# Designing a minibinder for a Bacteroidota helix-turn-helix regulator

A tyrosine stands out from one helix of the target, a helix-turn-helix transcriptional regulator from Bacteroidota, offering a partner both an aromatic ring and a hydroxyl group. A 71-residue helical minibinder is modelled against the surface around it.

Target sequence: MSERTPIEQYVINRVREKRKQKGWTQAEFASEAGYSYGFIGNVETANGDKKYNLNNLYRFAKVFGCSIREFFPEELSEIDQLMANK

Starting binder sequence: MMTNKENVKSMKRWLESSKLSKEQLEELLDIFEEKLEKARKDPNVSEEVIEFLEAIVKKLEKMIEELEEEE

Here is the predicted structure of the unmutated complex.
């Protein structure tokens, strides 16, 4: 019964953006990150209830060659919008 | 409608459930301390954002301290 919070959804969207910037399909990304092919697809499913934990995000940061900070809102205005939840 | 308390609770749950190393917690602490510092200097930032960041920094500090005490 878990709906994604706005922050959880933001993180999922950021990971998806990074995947697309690399030019990877969901299956290719799952393979590179060491997860099953269905895992990425299940999390990226709109209106789904799956989400990443922080260990997943650290693994993704290594795969993308970036800091985990890139998955969180960078600008304070983005955090403000997420908190307002309007 | 997500409240500030619900956002804080979700983030704390993430931290607790992920079993991060001390080094990983310290990296997250640096990230969120930087955001908190910027937020406190910006008059346009809402108190809700400041409260959120303060809660996360405090939780990270507590988790790191607990790991140090277990040594």
């Amino acid at each position: 019964m878990s709906e994604r919070t706005p922050i959880e959804q933001y993180v999922i969207n950021r990971v998806r953006e990074k995947r697309k910037q690399k030019g990877w399909t969901q299956a290719e990304f799952a393979s590179e990150a060491g997860y099953s092919y269905g895992f990425i697809g299940n999390v990226e499913t709109a209106n789904g209830d799956k989400k990443y934990n922080l260990n997943n995000l650290y693994r993704f940061a290594k795969v993308f060659g970036c800091s985990i900070r890139e998955f969180f809102p960078e600008e304070l205005s983005e955090i403000d919008q997420l908190m307002a939840n309007k | 409608m997500m409240t500030n308390k619900e956002n804080v609770k979700s983030m704390k749950r993430w931290l607790e459930s992920s079993k991060l190393s001390k080094e990983q917690l310290e990296e997250l602490l640096d990230i969120f301390e930087e955001k908190l510092e910027k937020a406190r200097k910006d008059p346009n930032v809402s108190e809700e954002v400041i409260e959120f960041l303060e809660a996360i920094v405090k939780k990270l500090e507590k988790m790191i301290e607990e790991l140090e005490e277990e040594e």

Every structure here is computed, and every outcome reflects how a model rates the interface, with nothing measured. Each round edits the baseline, meaning the best binder so far.

## Helix 2 and flanking positions

Round 1 makes the edits Q24->N, E34->M and A39->E, and comes out behind in the prediction. Binder N24 keeps the contacts with target Y58, but M34 gives up the salt bridge to target R69, and E39 no longer rests against target L76. These losses may outweigh a new salt bridge from binder K38 to target E74.

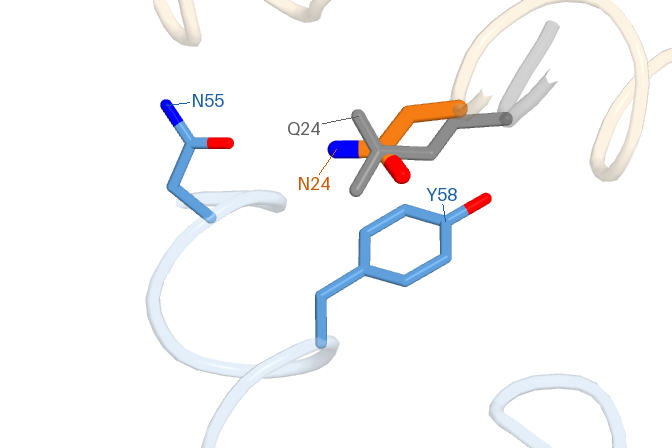
Q24->N beside target N55 and Y58, with the old side chain in gray, the new one in orange and target residues in blue. The close-ups each come from a single predicted structure, whose polar contacts are dashed; the text goes by what most predictions agree on, which may be fewer bonds.

In round 2, N7->D, L28->K and N44->K are predicted to destabilize the complex severely. The binder has no reliable placement. Its N7 and N44 only graze the target in the baseline, whereas L28 lies against target Y58, so a charge at position 28 is a plausible cause.

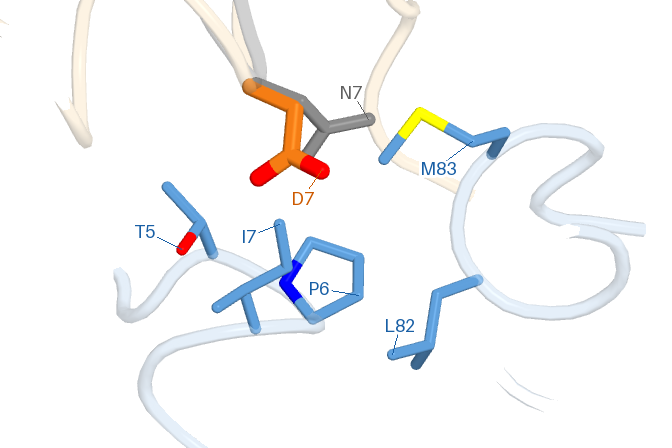
N7->D, overlaid on the baseline pose, near target T5, P6, I7, L82 and M83.

## The middle of helix 1

Round 3 tries W14->M alone, which comes out ahead in the prediction and becomes the baseline. The tryptophan contacts target E8, V11, L54 and F72 and hydrogen-bonds to the backbone of target Y52. Methionine keeps target L54 and F72 and adds N53, while binder N7 gains contacts with target P6 and the I7 backbone. A slimmer, flexible side chain may let helix 1 settle better, even at the cost of the bond to Y52.

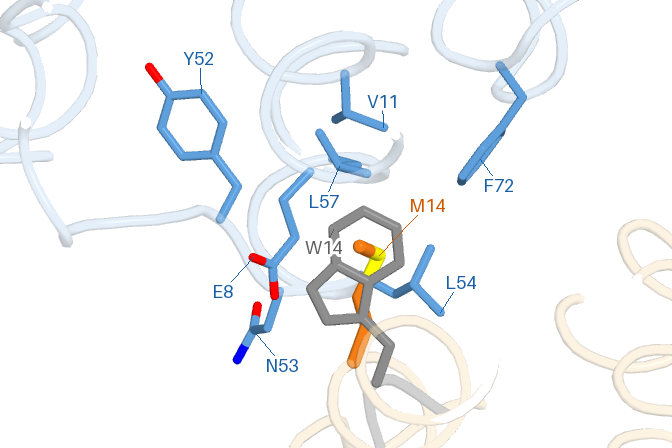
W14->M among target E8, V11, Y52, N53, L54 and F72.

## Across the helical face

L28->K, S46->D and E48->D leave round 4 far behind in the prediction, with no dependable model of the complex. In the baseline, binder L28 nestles among target L54, Y58 and I68, a nonpolar setting ill suited to lysine. Binder S46 hydrogen-bonds to target D80, which an aspartate could repel, and binder E48 leans on target M83.

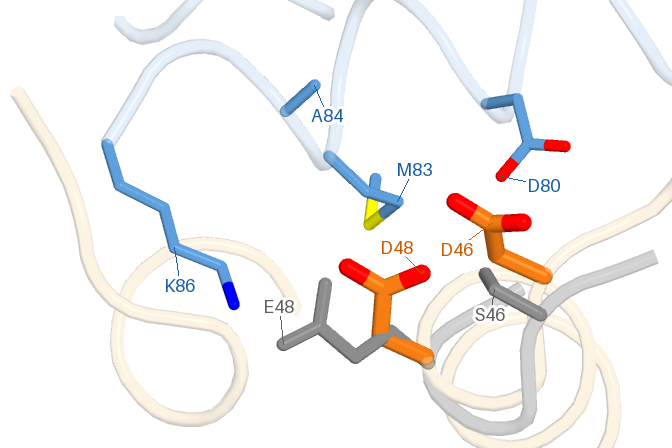
E48->D and S46->D, overlaid on the baseline pose, near target D80 and M83.

Round 5 combines M1->L, I31->Y and V49->I, and is predicted to destabilize the complex. Binder L1 reaches target K86, Y31 adds target F72 and the P73 backbone to its contact with R69, and I49 adds target M83. Binder T3 and N7 lose contacts, however. Each edited residue touches more of the target, so the local contacts do not explain the result.

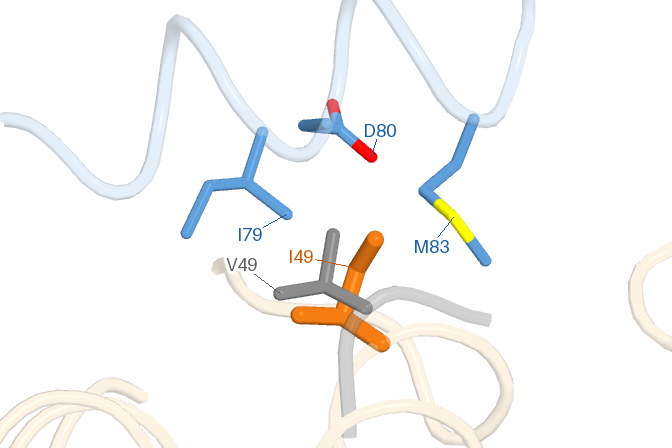
V49->I beside target I79, D80 and M83.

With L15->M, L28->K and L53->K, round 6 comes out far behind in the prediction, and the binder's position is uncertain. In the baseline, binder L15 touches target L54, while L53 only brushes target L76 and I79. All three variants carrying L28->K lose a clear binding mode, which points to the cost of burying a charge, though none isolates that edit.

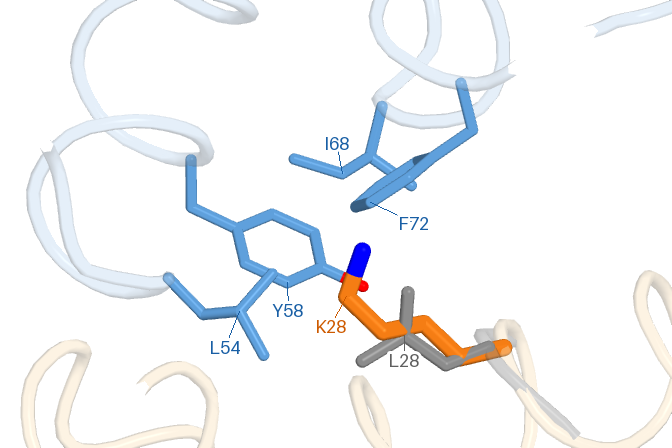
L28->K, overlaid on the baseline pose, among target L54, Y58, I68 and F72.

## Helices 1 and 2 and their connecting loop

Round 7 introduces S18->Q, L20->I and E34->D, which are predicted to destabilize the complex greatly. Binder Q18 loses the serine's hydrogen bond to the backbone of target L54, and I20 keeps target L54 but lets go of Y58. Binder D34, a carbon shorter than glutamate, no longer pairs with target R69. Any of these losses could contribute.

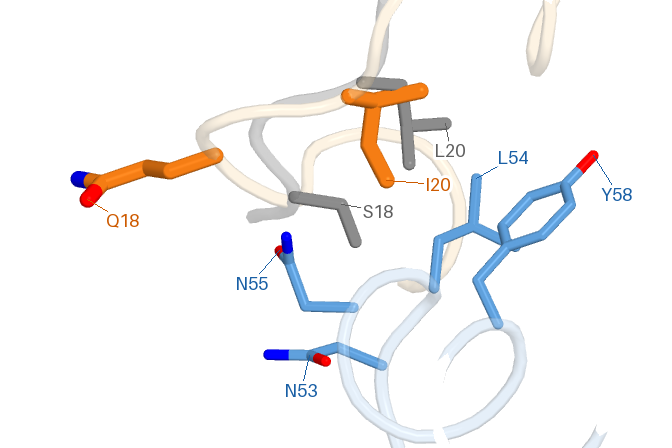
L20->I and S18->Q beside target N53, L54, N55 and Y58.

E27->K, I31->L and F52->Y put round 8 far behind in the prediction, leaving no trustworthy contacts to read. In the baseline, binder E27 hydrogen-bonds to target Y58, I31 lies along target R69, and F52 meets target I79 and M83. Reversing a charge near the arginine, or pushing a hydroxyl into nonpolar packing, may be responsible.

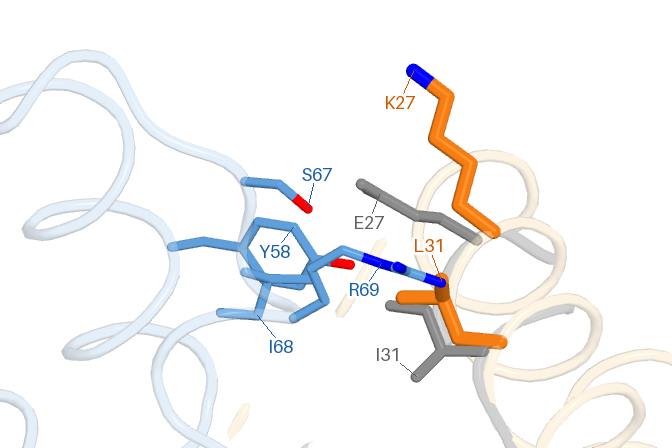
E27->K and I31->L, overlaid on the baseline pose, near target Y58, S67, I68 and R69.

In round 9, T3->I, M14->W and S18->L are predicted to destabilize the complex sharply, and no clear binding mode emerges. The edits undo the favorable methionine and remove the hydroxyls of binder T3 and S18, residues that hydrogen-bond to the target backbone at N85 and L54, respectively. Their separate effects are unknown.

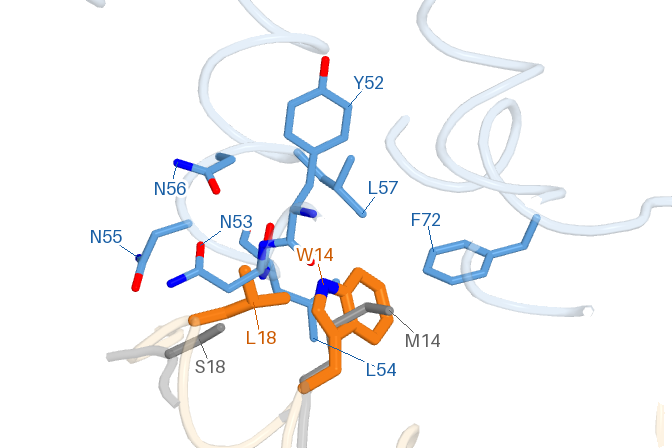
M14->W and S18->L, overlaid on the baseline pose, near target Y52, N53, L54, N55 and F72.

Round 10 makes the single edit K35->L and comes out far behind in the prediction. The lysine hydrogen-bonds to the backbone of target P73 and E74 and forms a salt bridge with E74. Leucine sits against target E74 and I79 but can make neither kind of bond. This target loop appears to favor a charged hydrogen-bond donor.

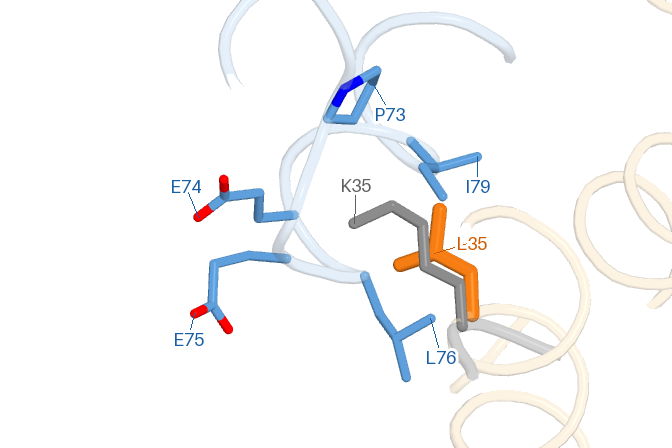
K35->L beside target P73, E74, L76 and I79.

L20->H, alone in round 11, is predicted to destabilize the complex strongly. Leucine spans target L54 and Y58, whereas histidine keeps only L54, and binder L15 also slips off that target leucine. A flat, polar ring probably fits this hydrophobic patch poorly. Isoleucine also loses target Y58 in round 7, so shape may matter as well.

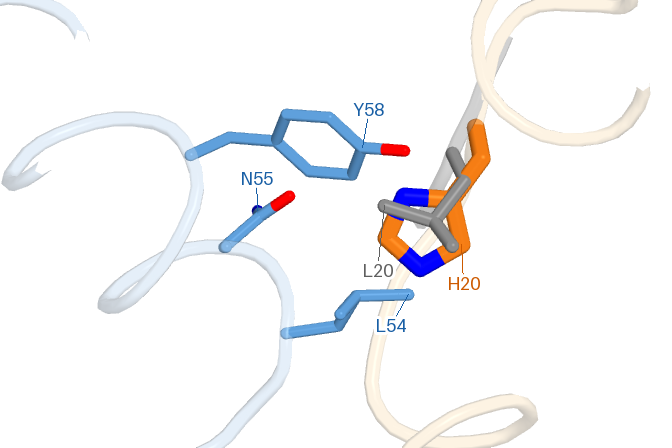
L20->H beside target L54, N55 and Y58.

Round 12 tests L15->D, which falls far behind in the prediction. The leucine contacts target L54, and with aspartate the binder cannot be placed with confidence. A charge here probably disrupts nonpolar packing, and might unsettle the binder's own fold.

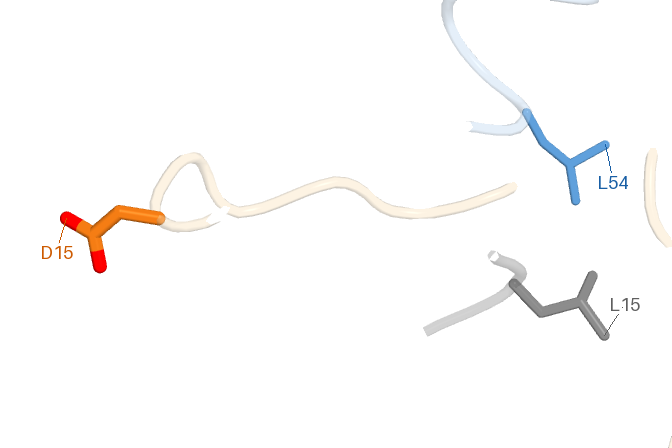
L15->D, overlaid on the baseline pose, next to target L54.

## The N-terminal segment and the helical face

In round 13, M1->S, M2->F and N7->Q are predicted to stabilize the complex, and all three enter the baseline. Binder M2 has no lasting contact, but F2 lies across target R4, T5 and P6. Binder Q7 keeps the hydrogen bond to the backbone of target I7 and adds one to that of L82. The ring's broad surface and the amide's longer reach may both help.

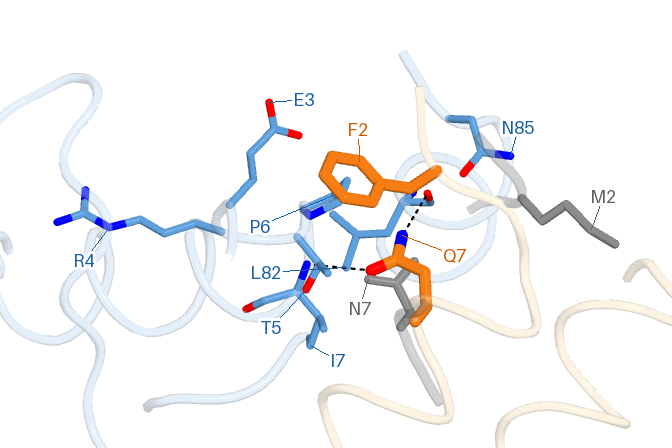
N7->Q and M2->F beside target R4, T5, P6, I7 and L82.

Round 14, with F2->Y, T3->Q and K35->W, comes out far behind in the prediction. Binder Y2 loses its hold on the target's N-terminal stretch, while Q3 touches target K86. Binder W35 spreads over target F72, P73, L76 and I79 but forfeits the lysine's polar bonds. As in round 10, packing seems a poor substitute for them.

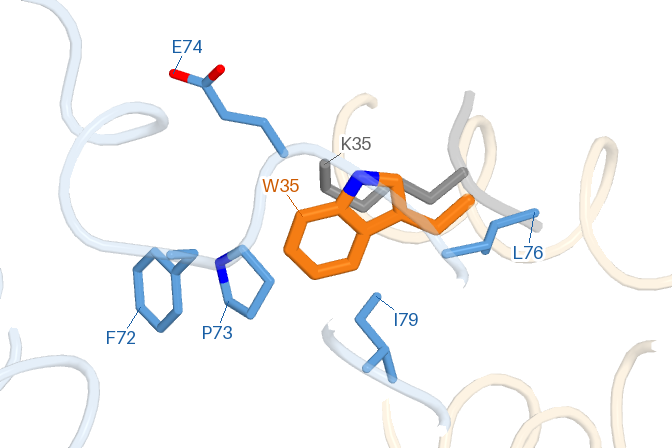
K35->W among target F72, P73, E74, L76 and I79.

R13->L, E27->T and A39->V are predicted to destabilize the complex heavily in round 15, and the modelled arrangement is unreliable. In the baseline, binder R13 forms a salt bridge with target E8, E27 contacts target Y58 and I68, and A39 fits against target L76. Leucine cannot keep the bridge, threonine may be too short, and valine may crowd its neighbors.

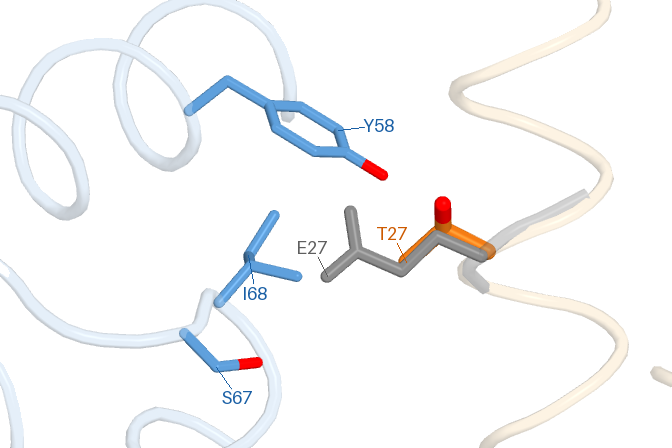
E27->T near target Y58, S67 and I68.

Round 16 brings N4->V, S10->A and V49->T, comes out ahead in the prediction and becomes the baseline. Binder V4 retains target M83, and A10 stays against target T5 and E8 without the serine's hydrogen bond. Binder T49 keeps target I79 and now hydrogen-bonds to target D80, as does the backbone of binder S46. Threonine plausibly suits this half-polar spot, though alanine's preference for helices could also contribute.

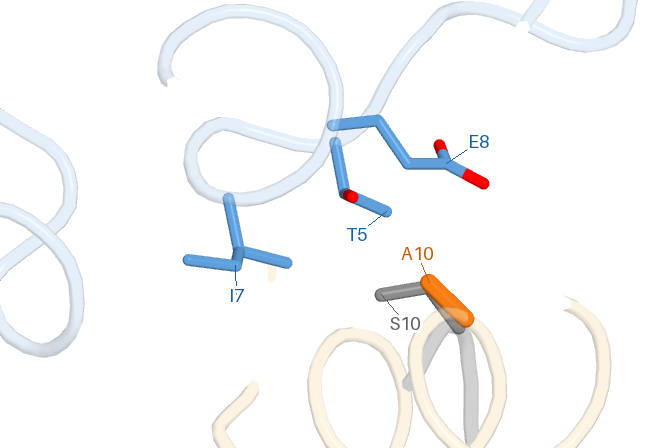
S10->A beside target T5, I7 and E8.

In round 17, F2->Y, N44->G and E48->D come out about level in the prediction, so the baseline stays. Binder Y2 keeps target T5 and P6 and hydrogen-bonds to the R4 backbone, but loses target E3 and N85. Binder G44 remains peripheral, and D48 still touches target M83. This suggests that F2->Y and E48->D are not the main problems in rounds 14 and 4.

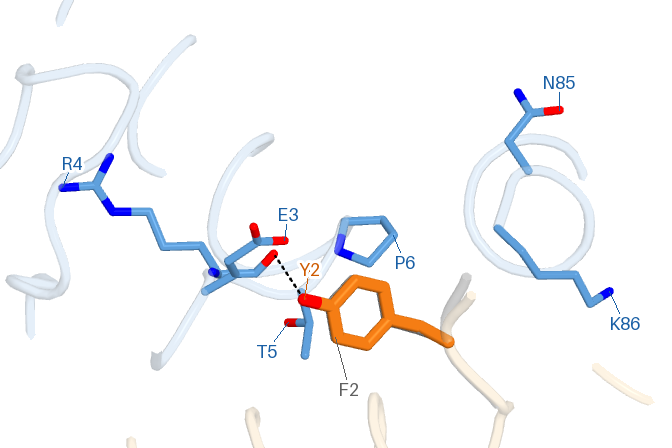
F2->Y beside target E3, R4, T5, P6 and N85.

## The whole interface

The best design is the one from round 16, which comes out far ahead of the start in the prediction. It carries M1->S, M2->F, N4->V, N7->Q, S10->A, W14->M and V49->T.

Final binder sequence: SFTVKEQVKAMKRMLESSKLSKEQLEELLDIFEEKLEKARKDPNVSEETIEFLEAIVKKLEKMIEELEEEE

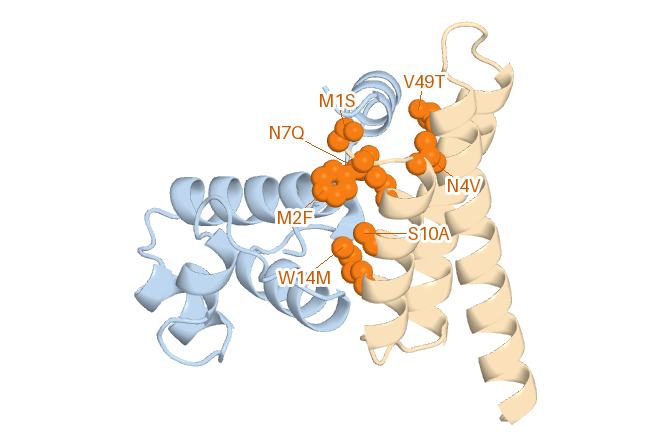
The final complex, with the target in pale blue, the binder in pale orange and the side chains that differ from the start as orange spheres.

The predictions favor a nonpolar center, with binder M14, L15, L20 and L28 covering the patch formed by target L54, Y58, I68 and F72. Single edits support methionine over tryptophan at 14, leucine over aspartate at 15, and leucine over histidine at 20.

Around that center, they favor polar side chains of the right reach. The clearest case is binder K35 against target P73 and E74. Grouped edits also suggest keeping binder S18 for the target L54 backbone, E27 for target Y58 and E34 for target R69. At the edges, the favored combinations have an aromatic ring at binder position 2, glutamine at 7 and threonine at 49.

The predictions argue against charges at binder positions 15 and probably 28, against shortening the glutamates at 27 and 34, and against trading the polar bonds of K35 for more hydrophobic contact.